The target is ClpS, the ATP-dependent Clp protease adapter protein of Clostridium acetobutylicum: MSLKTSFDENIKQKHKIEKPKMYKVILHNDDYTTMEFVIEILINVFNKVPANAVKITFDVHKNGIGIAGVYPYDIAATKINEVKKLAYKNGYPLKLTMGEV

The starting binder is a nanobody: QVQLVESGGGLVQPGGSLRLSCAASGRLLSFSFINWVRQPPGKGLEWVSGIPLRYGVAVYADSVEGRFTIIRDNDKKMVYLQMTSLKTEDTAVYYCAKDLGLKLADVEGLWSEGQGTQVTVSS

Predicted complex (target, then binder):
Amino acid sequence: MSLKTSFDENIKQKHKIEKPKMYKVILHNDDYTTMEFVIEILINVFNKVPANAVKITFDVHKNGIGIAGVYPYDIAATKINEVKKLAYKNGYPLKLTMGEV
Amino acid sequence: QVQLVESGGGLVQPGGSLRLSCAASGRLLSFSFINWVRQPPGKGLEWVSGIPLRYGVAVYADSVEGRFTIIRDNDKKMVYLQMTSLKTEDTAVYYCAKDLGLKLADVEGLWSEGQGTQVTVSS
């Protein structure tokens, strides 16, 4: 009884004082990366459905940036590195950043 | 190497309909994003509509949404633009293009090599 109550108090204290930090992955507009490439990475790396991938691609075109997804830091960094590798292989200067939400 | 050839333009009255065709010669890849752009008289290029051939999710400029329909036929290597409720403002040379950059500015050289198809909406 007292052990379970102690665990419950520790769990409650953690939930009170901390939410997981989440990071948005930001795609940046440029003159050279094709819309086809951006759509494919949004589907294949960021697991977007095609309609959302197309919408985000046009957000990058219209607004200069688009949000590829929101993730914990390590996942966001991994996905950014995956796309940077793919962009390098294809000769595209596609820029990705992350920002805390 | 893919060449895109536009056809189907003509003279039509306001409120009328017209269907443009974009025929691909060479290897048209399934991940291609085919676009229609237009150049009204004395103005710059304006993006009209696009469709990714693999996914078929059509996108339209606000000025044509609800009036134009982009249609793919991957087996025939064709993309169409079905235009209805045409307005005099729709008068332009229409081009189809692929490999548009995110800013659309990088493709001016690409579509400047095509002849396009003239659409004239006049009484």

The site combines a target loop, N29 to T34, with a helical surface. It offers hydrophobic side chains (M35, V38, I39, V54, F58, V60) alongside acidic ones (D30, D31, E36, E40). The nanobody's CDR1 and CDR2 loops face the helices, while CDR3 runs along the target loop. Residues are numbered sequentially, without an antibody scheme.

Every structure and outcome here comes from computational prediction, not measurement. Each variant is built on the running best and compared with it.

## Variant 1: V59F

Binder V59, just past CDR2, rests against target F58. With phenylalanine there, the design ranks worse. The ring reaches target V54 and K55 as well as F58, and binder P52 gains contact with V54, so touching more of the target is no guarantee of improvement. The ring may be too bulky to sit comfortably.

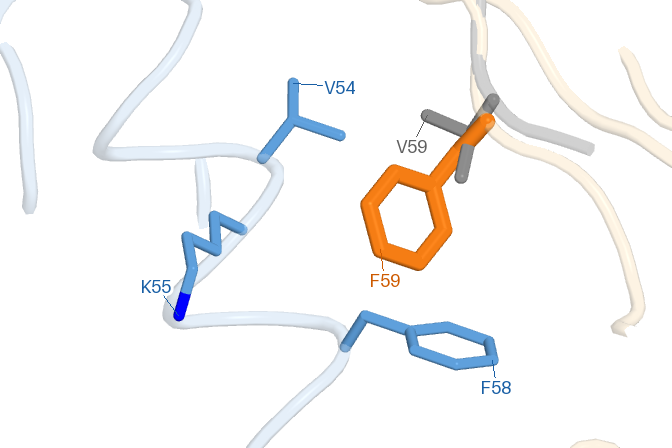
V59F beside target V54, K55 and F58, with the old side chain gray, the new one orange and target residues blue. The close-ups each come from a single predicted structure, whose polar contacts are dashed; the text follows the consensus of the predictions, so the two can differ.

## Variant 2: S32D

In CDR1, S32 only grazes target E36. Swapping it for aspartate is predicted to be highly damaging. No reliable pose emerges, so there are no new contacts to inspect, but repulsion between the added carboxylate and E36 is a plausible cause.

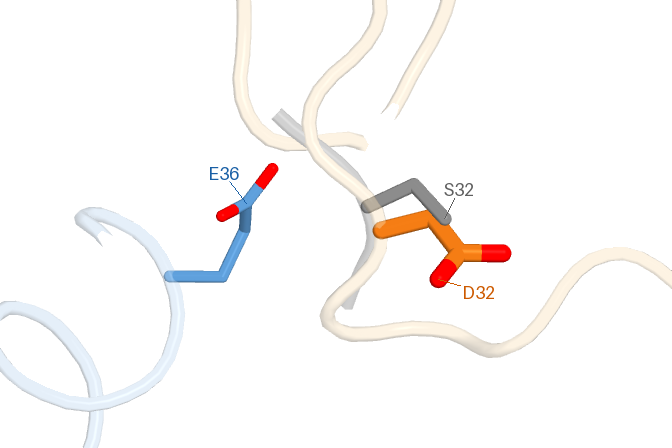
S32D next to target E36.

## Variant 3: L29G/F31Y/A105G/E108S

Of these four binder residues in CDR1 and CDR3, F31 brushes target E36 and E40, and the others make no consistent contact. The combination underperforms in silico. The binder cannot be placed with confidence, and no single mutation can be blamed.

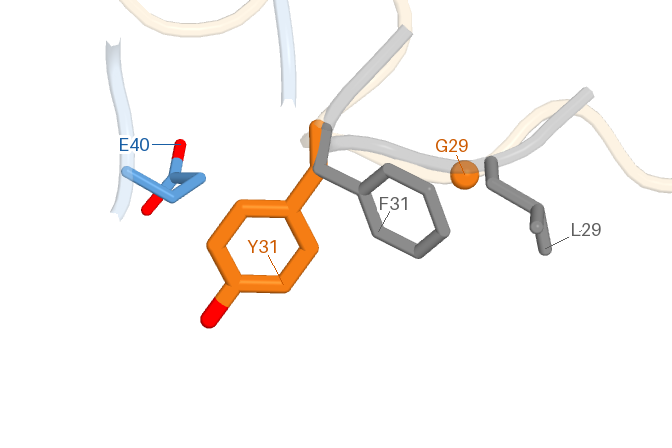
The F31Y and L29G mutations, with target E40.

## Variant 4: L53G

L53 in CDR2 has no lasting contact with the target. Glycine in its place ranks worse. It makes no contact either, but binder F33 loses its packing and backbone hydrogen bond with target E36, and binder V59 leaves target F58. A more flexible CDR2 may hold nearby residues less firmly.

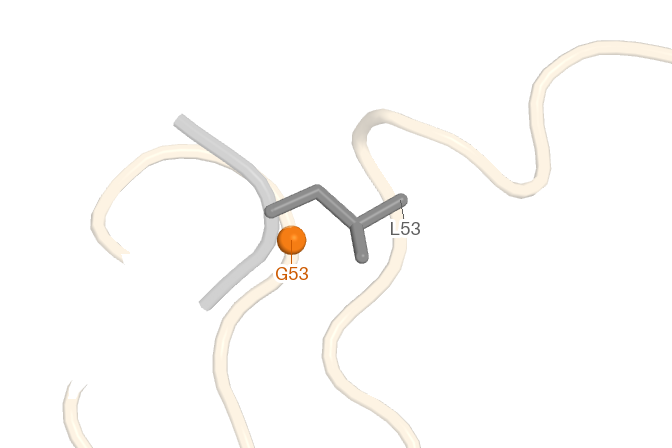
L53G, with no target residue near enough to draw.

## Variant 5: G101P

G101 in CDR3 lightly touches target D31, T33, T34 and M35. The proline variant outperforms the starting design in silico and becomes the running best. P101 sits against target D31 and Y32, while binder K103 stops packing against D30. Besides adding surface, proline probably stiffens a stretch whose flanking residues, L100 and L102, hydrogen-bond to the target backbone.

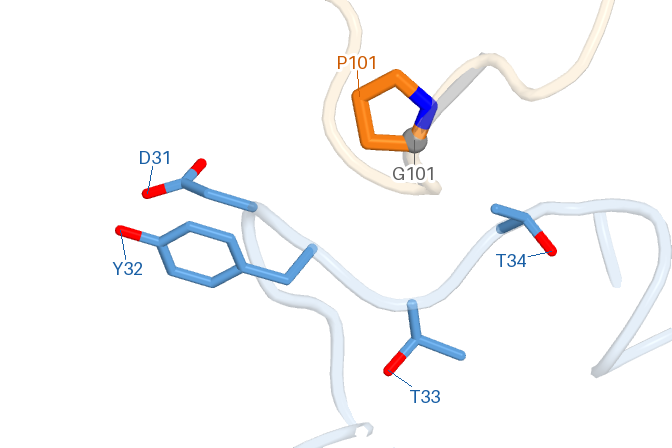
G101P along target D31, Y32, T33 and T34.

## Variant 6: F31Y/P52L/R54N/L102M

In the running best, binder F31 leans on target E40, P52 skims V54, and R54 forms a salt bridge with E40. Binder L102 nestles among target N29, T33, V38 and V60. Together the mutations are predicted to be advantageous, and all four carry forward.

Y31 touches target E40 and I43 and hydrogen-bonds to N44, L52 covers I39 and V54, and M102 keeps leucine's contacts. N54 gives up the salt bridge and binder Y55 loses its hold on E40 and I43, but binder K98 now pairs with target E36. The added packing and polar bonds may outweigh the losses, though this variant cannot divide the credit.

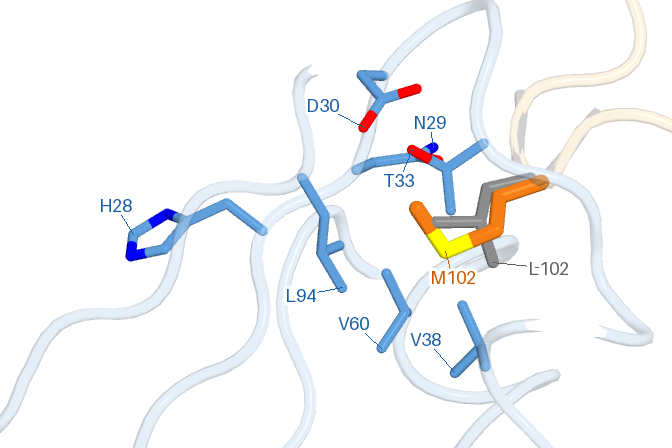
L102M among target H28, N29, D30, T33, V38, V60 and L94.

## Variant 7: V59M

Binder V59 now contacts both target V54 and F58. Methionine is predicted to be tolerated, ranking about the same, so valine stays. M59 touches the same pair, which suggests that a flexible hydrophobic chain can fit here without offering anything extra.

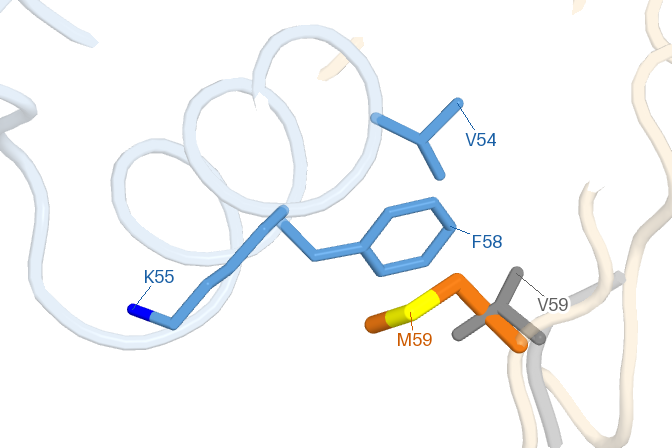
V59M beside target V54, K55 and F58.

## Variant 8: L52W

Binder L52 lies across target I39 and V54. Tryptophan ranks far worse. It keeps both partners and adds target E36, and new contacts appear elsewhere, including a salt bridge from binder D62 to target K62. However, binder Y31 loses E40, I43 and N44. The large ring probably shifts the nanobody and pulls the tyrosine off its helix.

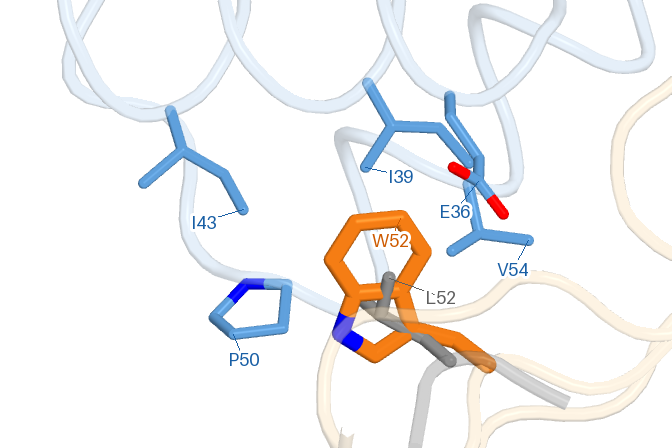
L52W with target E36, I39, I43, P50 and V54.

## Variant 9: Y31H

Binder Y31 lies against target E40 and I43 and hydrogen-bonds to N44. Histidine underperforms in silico. H31 packs only against target E36, and binder F33 loses target F58. The shorter, more polar ring seems unable to reach as far along the helix as tyrosine does.

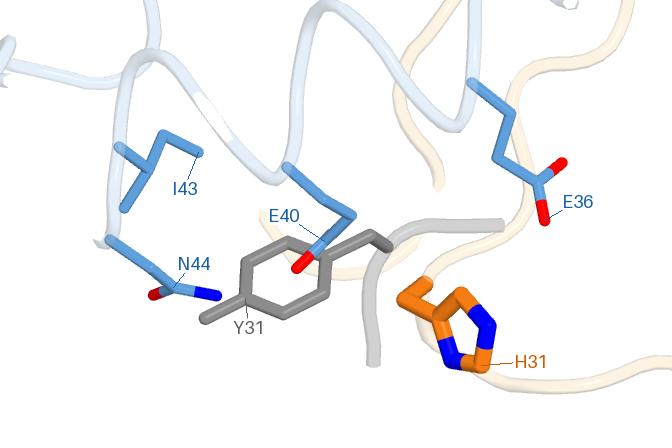
Y31H facing target E36, E40, I43 and N44.

## Variant 10: S32A

Binder S32 still makes only glancing contact with target E36. Alanine ranks slightly better and joins the running best. It touches E36 just as lightly and nothing else changes at the interface, so the contacts do not explain this small gain.

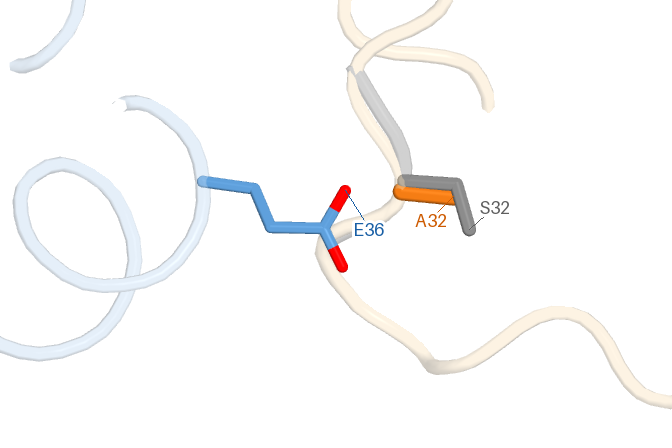
S32A next to target E36.

## Variant 11: M102L

Binder M102 occupies the pocket formed by target N29, T33, V38 and V60, with its backbone bonded to T33 and H61. Returning to leucine leaves the ranking essentially unchanged, and methionine is kept. Leucine preserves these contacts and adds target M35. The tie suggests that L102M contributed little to the gain in variant 6.

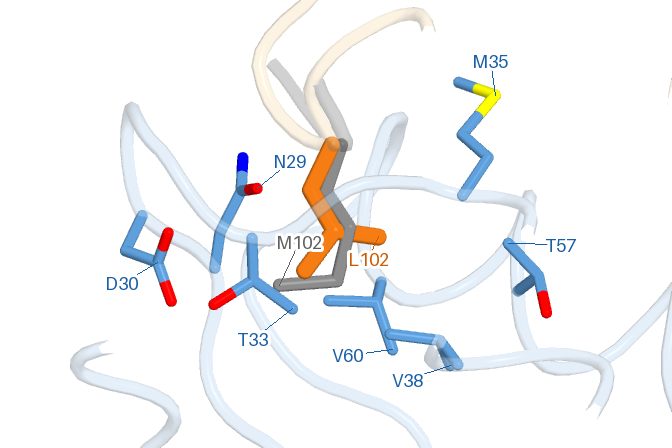
M102L among target N29, D30, T33, M35, V38, T57 and V60.

## Variant 12: A32S/M102L/D106G/W111D

Binder A32 grazes target E36 and M102 fills its pocket, while D106 and W111, later in CDR3, have no regular target partner. This set ranks worse. L102 holds the pocket contacts, G106 brushes target D31, and D111 stays off the target. Binder Y31, however, trades target E40, I43 and N44 for E36. That shift may account for the decline, but which mutation causes it is unclear.

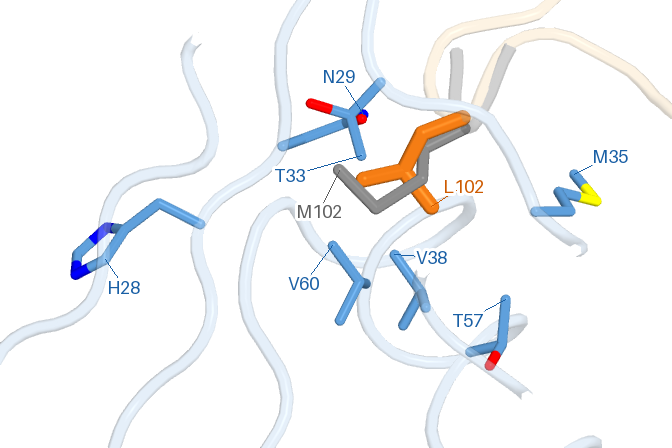
The M102L mutation of this set, with target H28, N29, T33, M35, V38, T57 and V60.

## Variant 13: W111D

Here binder W111, which makes no stable target contact, is mutated alone. Aspartate is predicted to be neutral, and the running best is unchanged. D111 also stays clear of the target, while binder D99 gains hydrogen bonds and K103 loses one. W111D by itself therefore seems insufficient to explain variant 12.

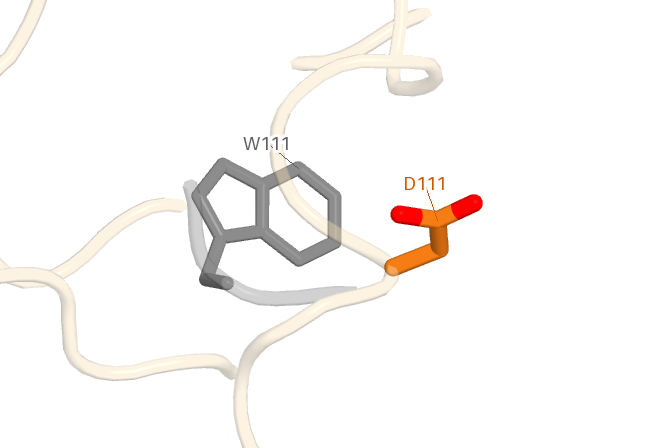
W111D with the old binder laid onto the new pose and no target residue close enough to draw.

## Variant 14: M102H

The side chain of binder M102 reaches past target N29 and T33 to the nonpolar V38 and V60. Histidine is predicted to be damaging. It keeps the backbone bonds and adds hydrogen bonds to target N29 and the D30 backbone, but it loses both valines. The new polar bonds apparently cannot replace that hydrophobic packing, especially as binder K103 loses its own bonds to N29 and D30.

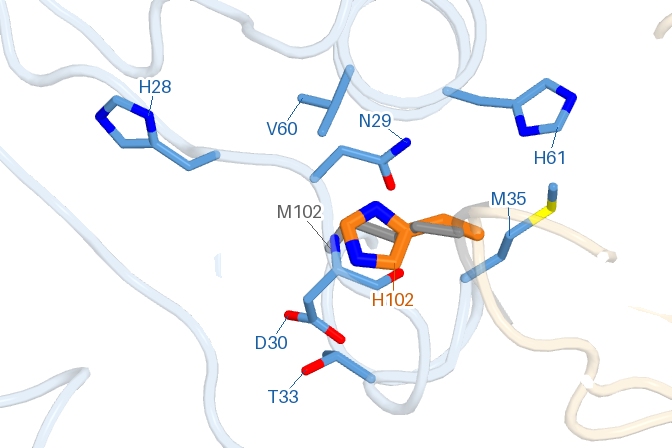
M102H among target H28, N29, D30, T33, M35, V60 and H61.

## Variant 15: L100E

L100 in CDR3 meets the target through a backbone-to-backbone hydrogen bond with M35. With glutamate, the design underperforms badly in silico. That bond survives, but binder F33 stops packing against target M35 and E36, and binder V59 loses V54. Another negative charge, next to binder D99 and near an acidic site, is a likely problem. Leucine may also help support the loop's shape.

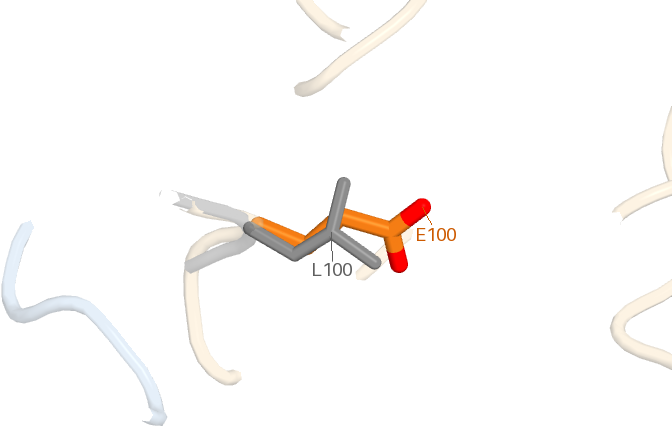
L100E, with no target residue within drawing range.

## Variant 16: Y31D

In the running best, binder Y31 spans target E40, I43 and N44, with a hydrogen bond to the last. Aspartate ranks worse. Those interactions vanish, and its carboxylate sits near target E36 and E40. Lost packing and charge repulsion probably both contribute.

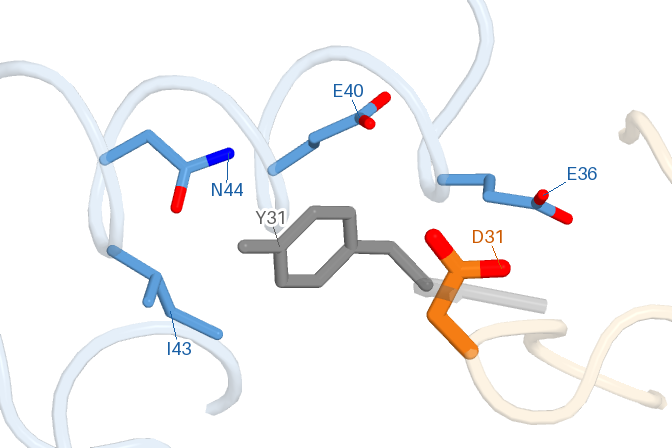
Y31D facing target E36, E40, I43 and N44.

## Variant 17: M102I

Isoleucine replaces binder M102, which touches target N29, T33, V38 and V60. The two rank about equally, so methionine remains. I102 retains both valines and the backbone bonds, and also packs against target T57 and H61. The pocket appears to care more about hydrophobic character than exact shape.

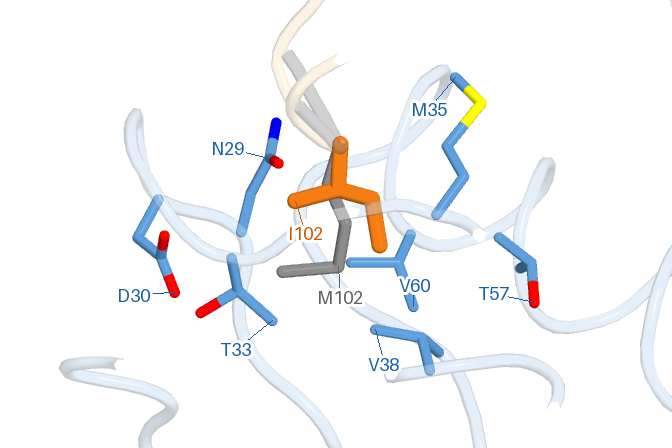
M102I among target N29, D30, T33, M35, V38, T57 and V60.

## Variant 18: Y31H

Histidine again replaces the binder tyrosine that contacts target E40, I43 and N44, now with A32 beside it. The variant ranks worse. H31 touches target E36 and E40 but misses I43 and N44, and binder L52 loses target V54. As in variant 9, tyrosine's reach seems to matter.

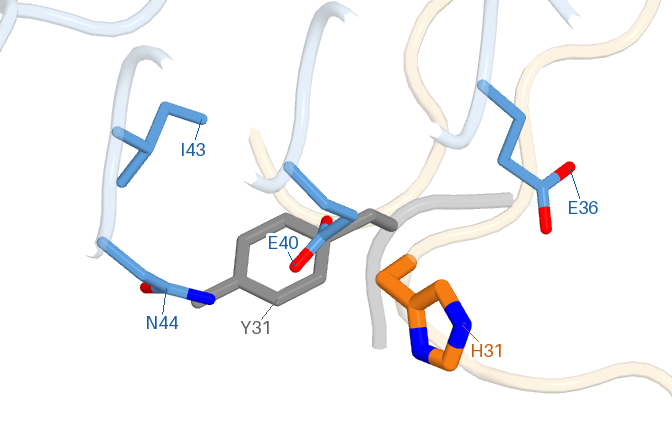
Y31H with target E36, E40, I43 and N44.

## The resulting design

The overall best is variant 10, which carries F31Y/S32A/P52L/R54N/G101P/L102M. It ranks far better than the starting nanobody, and its interface is predicted with confidence.

Its sequence is: QVQLVESGGGLVQPGGSLRLSCAASGRLLSYAFINWVRQPPGKGLEWVSGILLNYGVAVYADSVEGRFTIIRDNDKKMVYLQMTSLKTEDTAVYYCAKDLPMKLADVEGLWSEGQGTQVTVSS

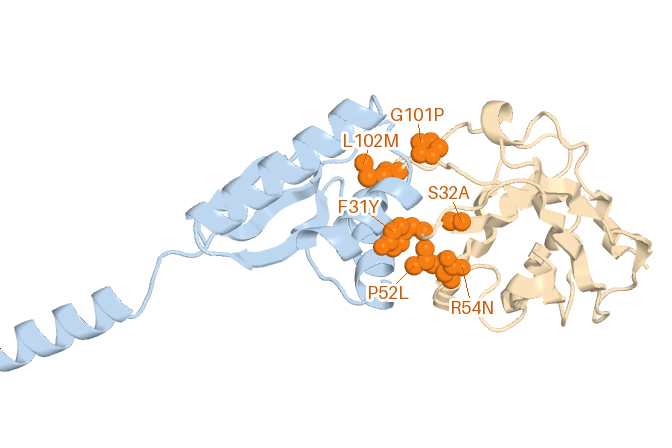
The final complex, with the target pale blue, the binder pale orange and side chains that differ from the start as orange spheres.

## What ClpS wants from a binder

The predictions favor a CDR3 whose backbone hydrogen-bonds along the target loop through binder positions 100, 102 and 103, with proline preferred over glycine at 101. Position 102 needs a hydrophobic side chain that reaches target V38 and V60. Methionine, leucine and isoleucine serve about equally, while histidine falls short.

On the helices, the models favor tyrosine at binder 31, reaching target I43 and N44, and a small neutral residue at 32. Binder F33, W47, L52, V57 and V59 cover the hydrophobic surface around target I39, V54 and F58. Moderate aliphatic side chains suit 52 and 59, whereas tryptophan at 52 and phenylalanine at 59 rank worse despite touching more of the target.

The predictions also argue against glycine at binder 53 and against acidic residues at 31, 32 or 100, probably because this site already carries so much negative charge.